Mutating a minibinder against an SprT-like protein

The target is an SprT-like domain-containing protein from Clostridiaceae.

Target sequence: MPKKISEQQIRDILNEAGDRLNLSCSHVPIEISTRMRKTYGSFVFKIKQGHLTPVAFRFALKLVSGDYPEEIVRHTVLHEYAHFYINTISNENRGHDRAFKTTCLRLGISPDTHFQGNHQEKPRRGYRILCTGCQEEVAQRRRVDAAKSITQKYRSGCCQAKLQLKKDIF

Starting binder sequence: MLRMRDADGEVVEVRLEKRDDGLYLYASEPGYDEFHRRYESPNDLEADELSEEEQDAIYEAFGFVPA

In silico complex, binder last:
């Protein structure tokens, strides 16, 4: 039966990762947030005069409250450690590039950035937003009102042309 | 000056930085920047709860042109 994941259990996962990759994060606080609604984990850091300083590993309360399998929680924690690792060794704010993905694999997790929220993604109806000048897709939306709003408010960056929407499955 | 909600729901002054792989969003504090998130494409906006002003700033930063 799934149970709440304690802060100490999160720390244990982070320390294991630190031992495995030989970069301790024991000095970086863990923060549990009730305000994270669309994101389950975050590695927070400051940049001051070109120097990167870790601030916290932050996790949504809903992630650790017993509603998710322990595997999902572990994946989320290790994903944030991977950000800590690659950003610290490079002293750069790195994205989900090859180095980050390689780091995920060293930790034994999928580098899929949408694992927690998108592990059951199926093709669904939506709208592709196209540049009328060159027919290139510039955005996608699921809701027709959101898609119409973009086409009404903007022109393409590539051609400065009107936008149109096209129903599709993706 | 753009103001947005961070991951904690706090309204903060933000700076957007355009890179080859997306838009990087920082909370702009006295003496430092604090990284909050990255938008890899305009499609990532659906994952956030954004005001109309916030969405407009991000679209324009991705290169969309106001009509």
């Amino acid at each position: 039966m799934p149970k709440k994941i304690s802060e100490q259990q999160i720390r244990d996962i982070l320390n294991e990762a630190g031992d495995r990759l030989n970069l301790s994060c024991s000095h970086v606080p863990i923060e549990i947030s009730t305000r994270m609604r669309k994101t389950y984990g975050s590695f927070v850091f400051k940049i001051k005069q070109g120097h990167l300083t870790p601030v916290a590993f932050r996790f949504a309360l809903k992630l650790v409250s017993g509603d998710y399998p322990e595997e999902i929680v572990r994946h989320t924690v290790l994903h944030e450690y991977a950000h800590f690792y690659i950003n610290t060794i490079s002293n750069e704010n790195r994205g989900h590039d090859r180095a980050f993905k390689t780091t995920c694999l060293r930790l034994g997790i999928s580098p899929d950035t949408h694992f927690q929220g998108n592990h059951q993604e199926k093709p669904r109806r939506g709208y592709r937003i196209l540049c009328t000048g060159c027919q290139e897709e510039v955005a996608q939306r699921r809701r027709v009102d959101a898609a119409k709003s973009i086409t009404q408010k903007y022109r393409s960056g590539c051609c400065q042309a009107k936008l149109q929407l096209k129903k599709d499955i993706f | 000056m753009l103001r947005m909600r961070d991951a904690d729901g706090e309204v903060v002054e933000v700076r957007l930085e355009k890179r080859d792989d997306g838009l990087y969003l920082y909370a702009s504090e006295p003496g430092y920047d604090e990284f909050h998130r990255r938008y890899e494409s305009p499609n990532d906006l659906e994952a956030d709860e954004l005001s109309e002003e916030e969405q407009d700033a991000i679209y324009e930063a991705f290169g969309f042109v106001p009509a």

All structures and binding effects described here are predicted by computation, and none is measured.

Q: How does predicted affinity change with the binder mutations p.Arg38Trp + p.Asp48Leu?

A: It rises, and this mutant becomes the template, the design on which further mutations are made. On the binder's fourth strand, Arg38 hydrogen-bonds to target His96, whereas Trp38 lies against both His96 and Thr113. Binder loop residue 48 has no lasting target contact in either form, so the broad aromatic ring is the likelier contributor, though it is not tested alone.

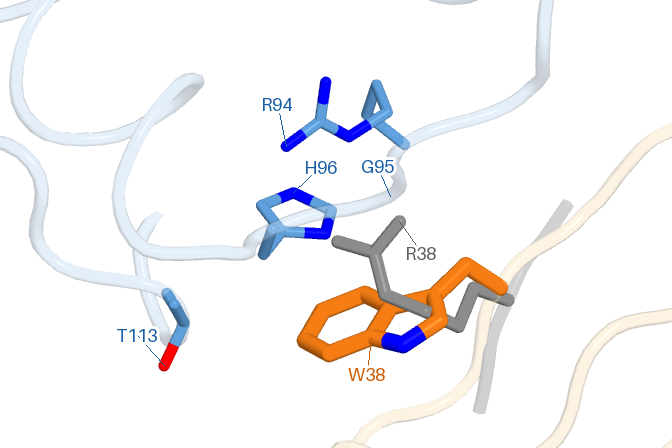
Binder p.Arg38Trp, with the old side chain gray, the new one orange, and target residues including His96 and Thr113 blue. Each close-up shows one of several predicted models, with close polar atoms joined by dashes; the description keeps to bonds found in a majority of the models.

Q: Does p.Glu46Arg + p.Glu49Tyr leave binding unchanged?

A: No, predicted binding drops sharply, and no reliable complex emerges. In the template, binder loop residue Glu46 hydrogen-bonds to the backbone of target Arg142 and Arg143, while binder Glu49 forms a salt bridge with target Arg37. Removing both acids and adding a positive charge probably suits this basic surface poorly.

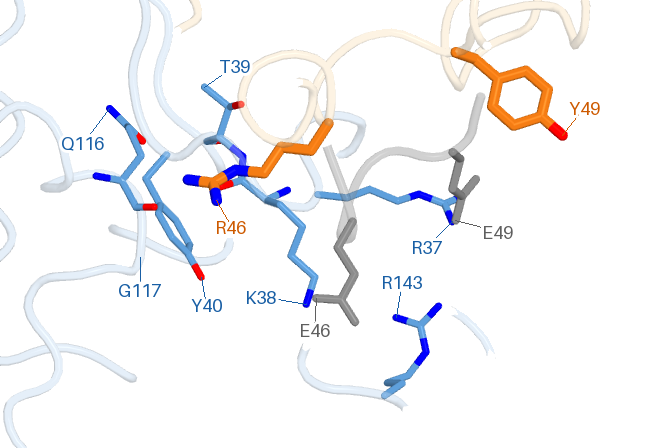
Binder p.Glu46Arg + p.Glu49Tyr, overlaid on the template's pose, with target Arg37, Lys38 and Arg143.

Q: Can p.Asp21Val + p.Phe64Tyr be regarded as beneficial for engaging the target?

A: No, it is predicted to be very detrimental, leaving the binder's placement uncertain. Binder loop residue Asp21 only grazes target Gly95 and His96, but binder Phe64 nestles among target Val138, Ile150, Tyr154 and Leu163. Burying a tyrosine hydroxyl in that greasy patch may be costly.

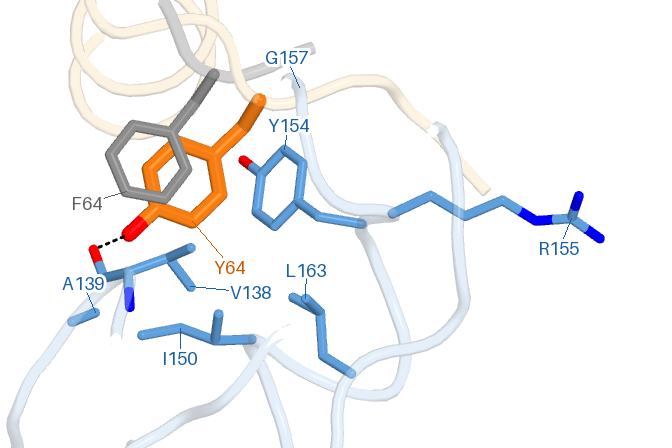
Binder p.Phe64Tyr with target Val138, Ile150, Tyr154 and Leu163.

Q: Is p.Gly9Asn + p.Asn43Asp favourable or unfavourable for binding?

A: Strongly unfavourable in the prediction, with no convincing bound arrangement. Binder loop residue Asn43 touches target Ala139 and hydrogen-bonds to the Gln140 backbone. Aspartate lacks the amide's hydrogen-bond donor, which could break that link. Binder Gly9, on the second strand, has no persistent target contact but might matter for folding.

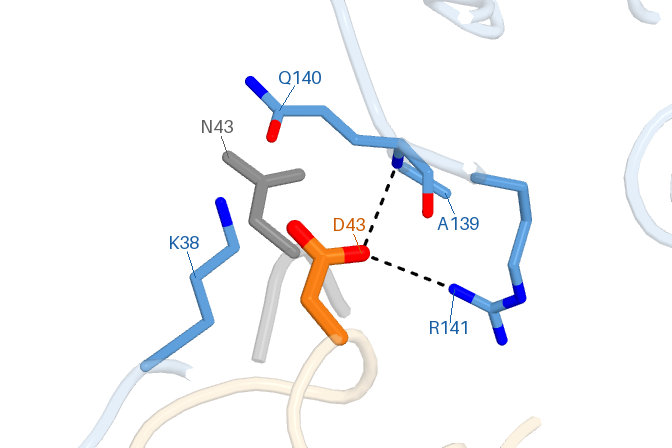
Binder p.Asn43Asp with target Lys38, Ala139, Gln140 and Arg141.

Q: Is the p.Arg37Pro + p.Ala67Ile mutant worth pursuing for binding?

A: No, it is predicted to bind far worse and cannot be placed reliably. Binder Arg37 has no stable target partner, but proline could distort its strand, the fourth, which pairs with the target. The binder's terminal Ala67 bonds backbone to backbone with target Lys153 and touches Tyr154, so extra bulk there may also hurt.

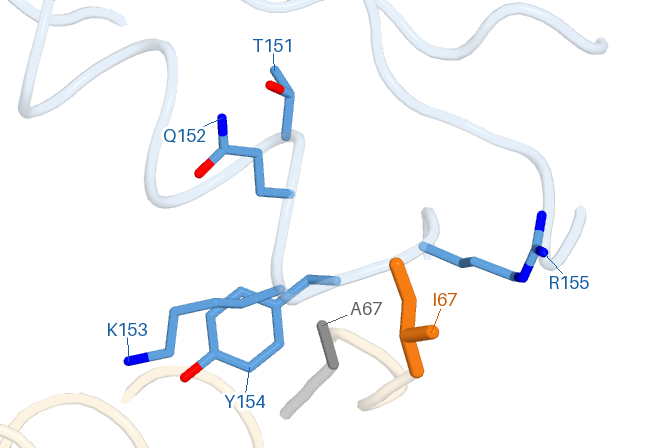
Binder p.Ala67Ile with target Lys153, Tyr154 and Arg155.

Q: How does p.Glu40Arg rate as a modification to the binder?

A: Harmful to predicted binding, most likely. Binder loop residue Glu40 hydrogen-bonds to target Thr113 and rests against His114. Arginine keeps the His114 contact but loses the bond, suggesting that an acceptor belongs here. A salt bridge gained between binder Asp8 and target Arg35 does not compensate.

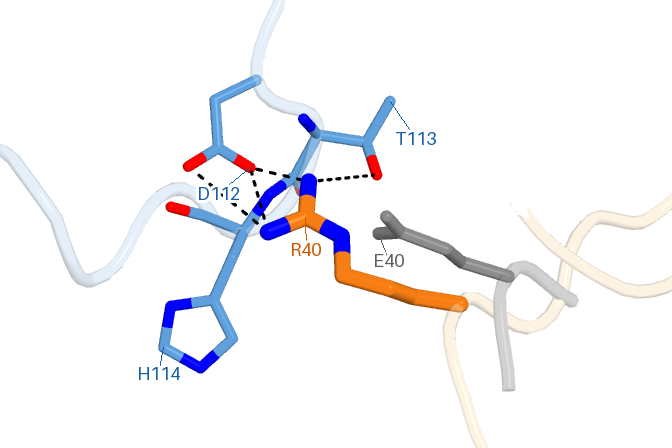
Binder p.Glu40Arg with target Asp112, Thr113 and His114.

Q: What change in predicted affinity results from p.Arg19Ala + p.Val65Leu?

A: It falls steeply, with no dependable model of the complex. Binder Arg19, on the second strand, hydrogen-bonds to the backbone of target Asn93, which alanine's side chain cannot do. Binder loop residue Val65 lies against target Arg155 and pairs with its backbone. Leucine may favour that extended shape less, so either mutation could be responsible.

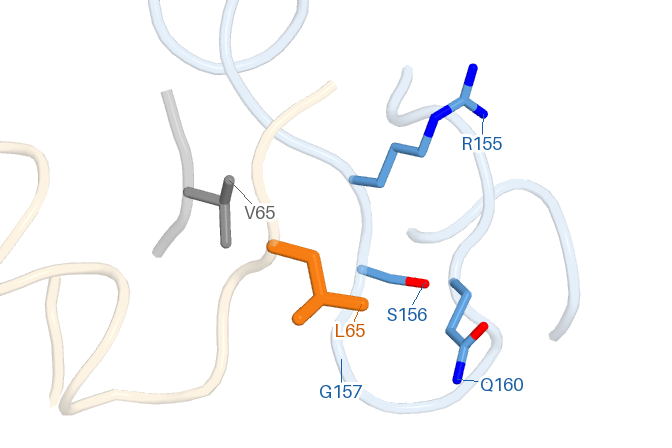
Binder p.Val65Leu with target Arg155, Ser156 and Gln160.

Q: Does binding stay the same with p.Tyr24Asn + p.Ala47Asp?

A: No, computed binding goes down greatly, and the binder finds no clear position. Binder Tyr24, on the third strand, sits against target Gly95, and binder loop residue Ala47 against target Lys38. The mutations remove an aromatic surface and add a charge, and this mutant alone cannot separate their effects.

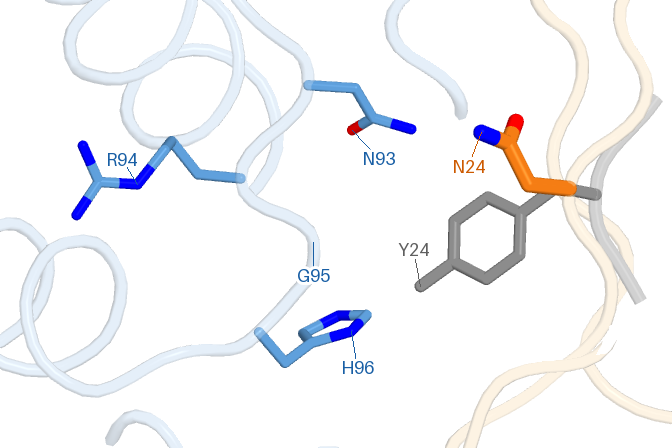
Binder p.Tyr24Asn with target Asn93, Gly95 and His96.

Q: Can p.Asp33Glu + p.Glu34Val be considered beneficial for target engagement?

A: Yes, it is predicted to be beneficial and becomes the template. On the binder's fourth strand, Asp33 leans on target Lys46, while Glu33 pairs backbone to backbone with target Ile47. Binder Glu34 rests on target Val44, whereas Val34 only brushes Val44, Phe45 and Lys46. Both replacements suit strands better, which may steady the pairing. Binder Asp8 also gains a salt bridge to target Arg35.

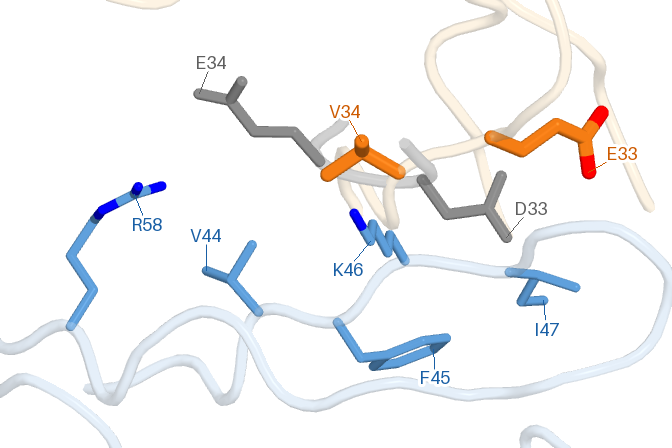
Binder p.Asp33Glu + p.Glu34Val with target Val44, Phe45, Lys46 and Ile47.

Q: Is the effect of p.Val11Glu + p.Glu40Arg on binding favourable or unfavourable?

A: Unfavourable, as modelled. Binder strand residue 11 has no regular target contact before or after. Binder residue 40 exchanges hydrogen bonds to target Thr113 and His114 for bonding to the target Asp67 backbone, and binder Trp38 loses touch with Thr113. Losing Glu40 again seems the likelier cause.

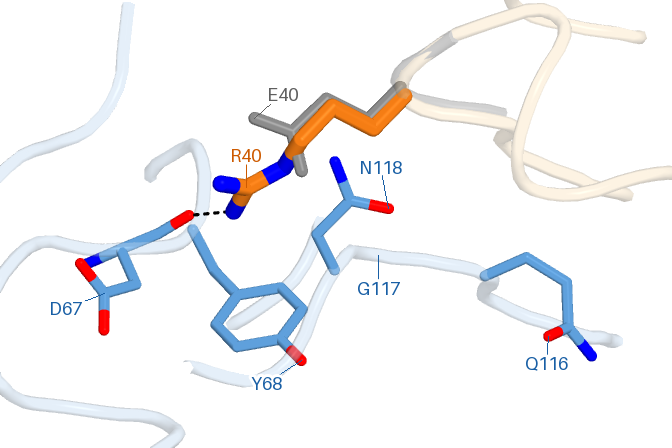
Binder p.Glu40Arg, with the template overlaid on the new pose, and target Asp67, Gln116 and Gly117.

Q: Is p.Glu46Asp + p.Ala67Ile worth pursuing for binding?

A: No, it is expected to bind much worse. Binder Glu46 reaches target Arg141, Ala146 and the backbone of Arg142 and Arg143, whereas Asp46 merely skims target Lys38. Binder Ile67 retains alanine's contacts and adds target Arg155. This suggests that position 46 needs length as well as charge, although Ile67 is not cleared.

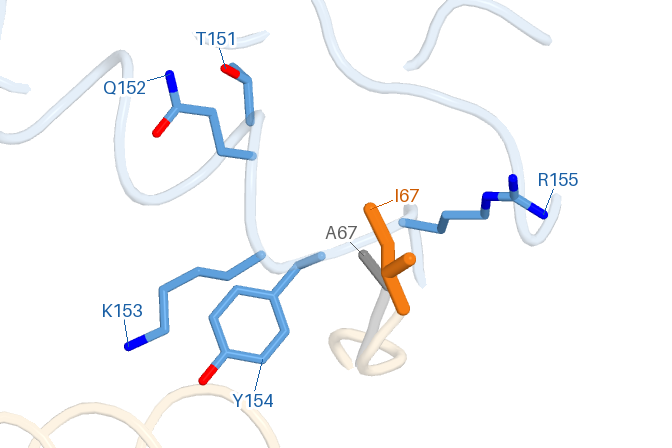
Binder p.Ala67Ile with target Gln152, Lys153, Tyr154 and Arg155.

Q: How should p.Asn43Asp + p.Pro66Ala be rated for binding?

A: Very harmful, most likely, and the prediction yields no trustworthy complex. Binder Asn43 again loses the amide that bonds to the target Gln140 backbone. Binder Pro66 has only glancing contact with target Lys153, Tyr154 and Arg155, but may stiffen the binder's tail, so the cause stays unresolved.

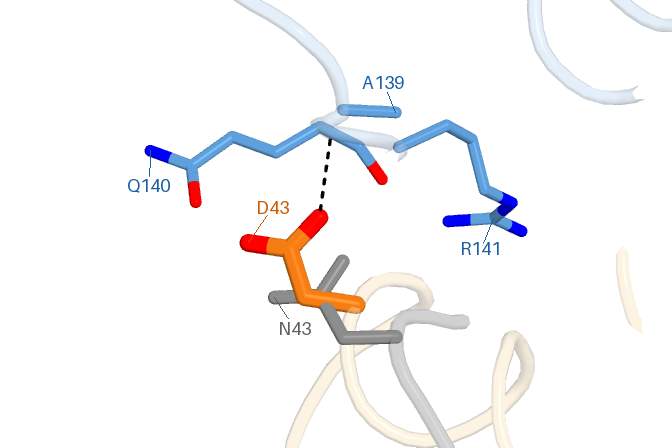
Binder p.Asn43Asp with target Ala139, Gln140 and Arg141.

Q: What happens to predicted affinity with p.Glu40Thr + p.Asp56Arg?

A: It falls a long way. Binder Thr40, perhaps too short, loses glutamate's bonds to target Thr113 and His114. On the binder's helix, Asp56 hydrogen-bonds to target Tyr154, which Arg56 scarcely meets. Binder Tyr24 also loses its bonds to target His96, so the damage appears widespread.

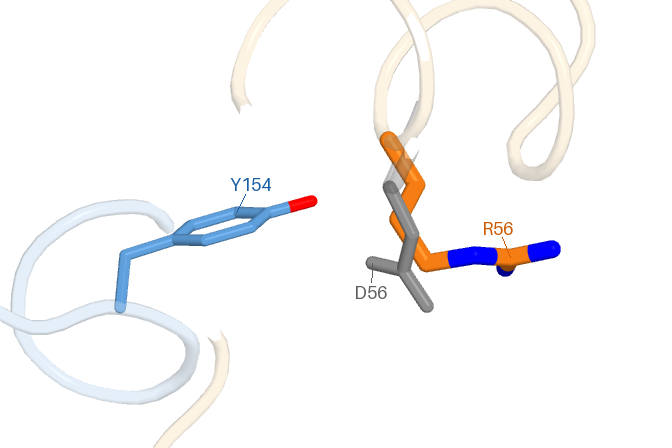
Binder p.Asp56Arg with target Tyr154.

Q: Does p.Ala47Asp alone leave binding unchanged?

A: No, predicted binding goes up, and this becomes the template. Binder residue 47 trades contact with target Lys38 for a salt bridge to target Arg143, plausibly a better use of this basic surface. Binder Glu46 gains a backbone hydrogen bond to Lys38. The earlier loss with p.Tyr24Asn + p.Ala47Asp now points to Tyr24, although the template differs.

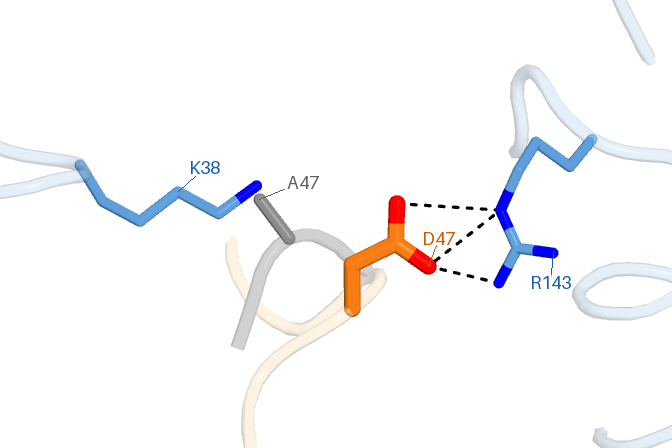
Binder p.Ala47Asp with target Lys38 and Arg143.

Q: Can p.Glu40Arg + p.Gln55Arg be regarded as beneficial for binding?

A: No, it is computed to be severely detrimental. Binder Arg40 loses glutamate's bond to target Thr113 and finds no lasting substitute. On the binder's helix, Gln55 hydrogen-bonds to target Tyr154, whereas Arg55 hardly touches it. Losing polar links at separate sites may compound the cost.

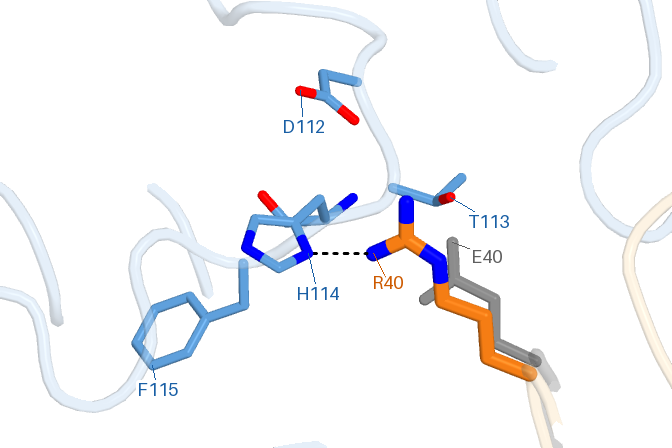
Binder p.Glu40Arg with target Thr113, His114 and Phe115.

Q: Is p.Glu40Arg alone favourable or unfavourable on this template?

A: Unfavourable for predicted binding. The binder shifts, and its residue 40 leaves target Thr113 to bond with the backbones of Asp67 and Gln116 and touch Gly117. Binder Asp8 swaps target Arg35 for Lys101, and binder Arg19 lets go of target Asn93. The new contacts apparently do not repay those lost.

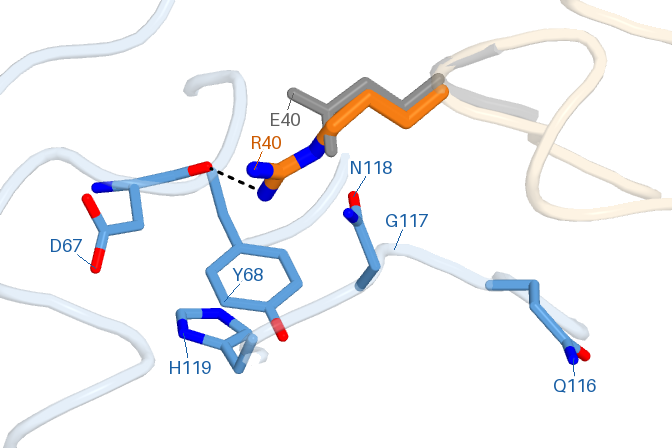
Binder p.Glu40Arg, with the template superimposed on the new pose, and target Asp67, Gln116 and Gly117.

The best design overall carries p.Asp33Glu + p.Glu34Val + p.Arg38Trp + p.Ala47Asp + p.Asp48Leu. It is predicted to bind far better than the starting binder, with a confidently modelled interface.

Final binder sequence: MLRMRDADGEVVEVRLEKRDDGLYLYASEPGYEVFHRWYESPNDLEDLELSEEEQDAIYEAFGFVPA

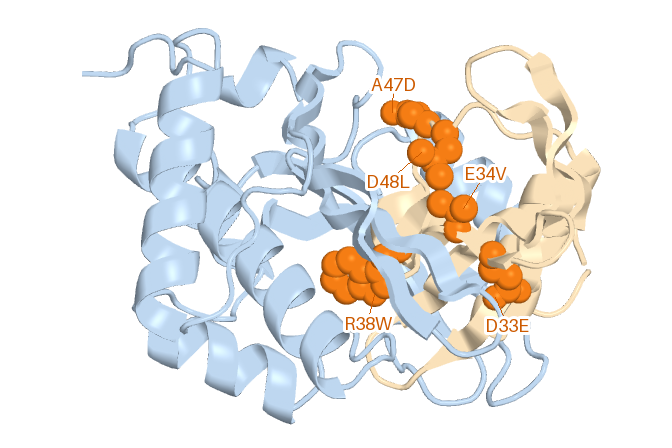
The final complex, with the target pale blue, the binder pale orange and side chains that differ from the start as orange spheres.

The predictions favour a binder whose fourth strand pairs, through positions 33 and 35, with the backbone of target Ile47 and Phe45, with strand-friendly residues at 33 and 34 and probably a large aromatic at 38. They favour acids in the following loop: glutamate at 40 for target Thr113, glutamate at 46 to reach the backbone of target Arg142 and Arg143, and aspartate at 47 for the charge of Arg143. Binder Tyr59 and Phe64 cover the hydrophobic patch around target Ile150, binder Gln55 and Asp56 hydrogen-bond to target Tyr154, and the binder's tail pairs with target Lys153 and Arg155.

The clearest thing to avoid is arginine at binder position 40. On the weaker evidence of paired mutations, the predictions also disfavour arginine at 46, 55 or 56, a shorter acid at 46, proline at 37, tyrosine at 64, bulkier residues at 65 or 67, and the loss of binder Arg19, Tyr24 or Asn43.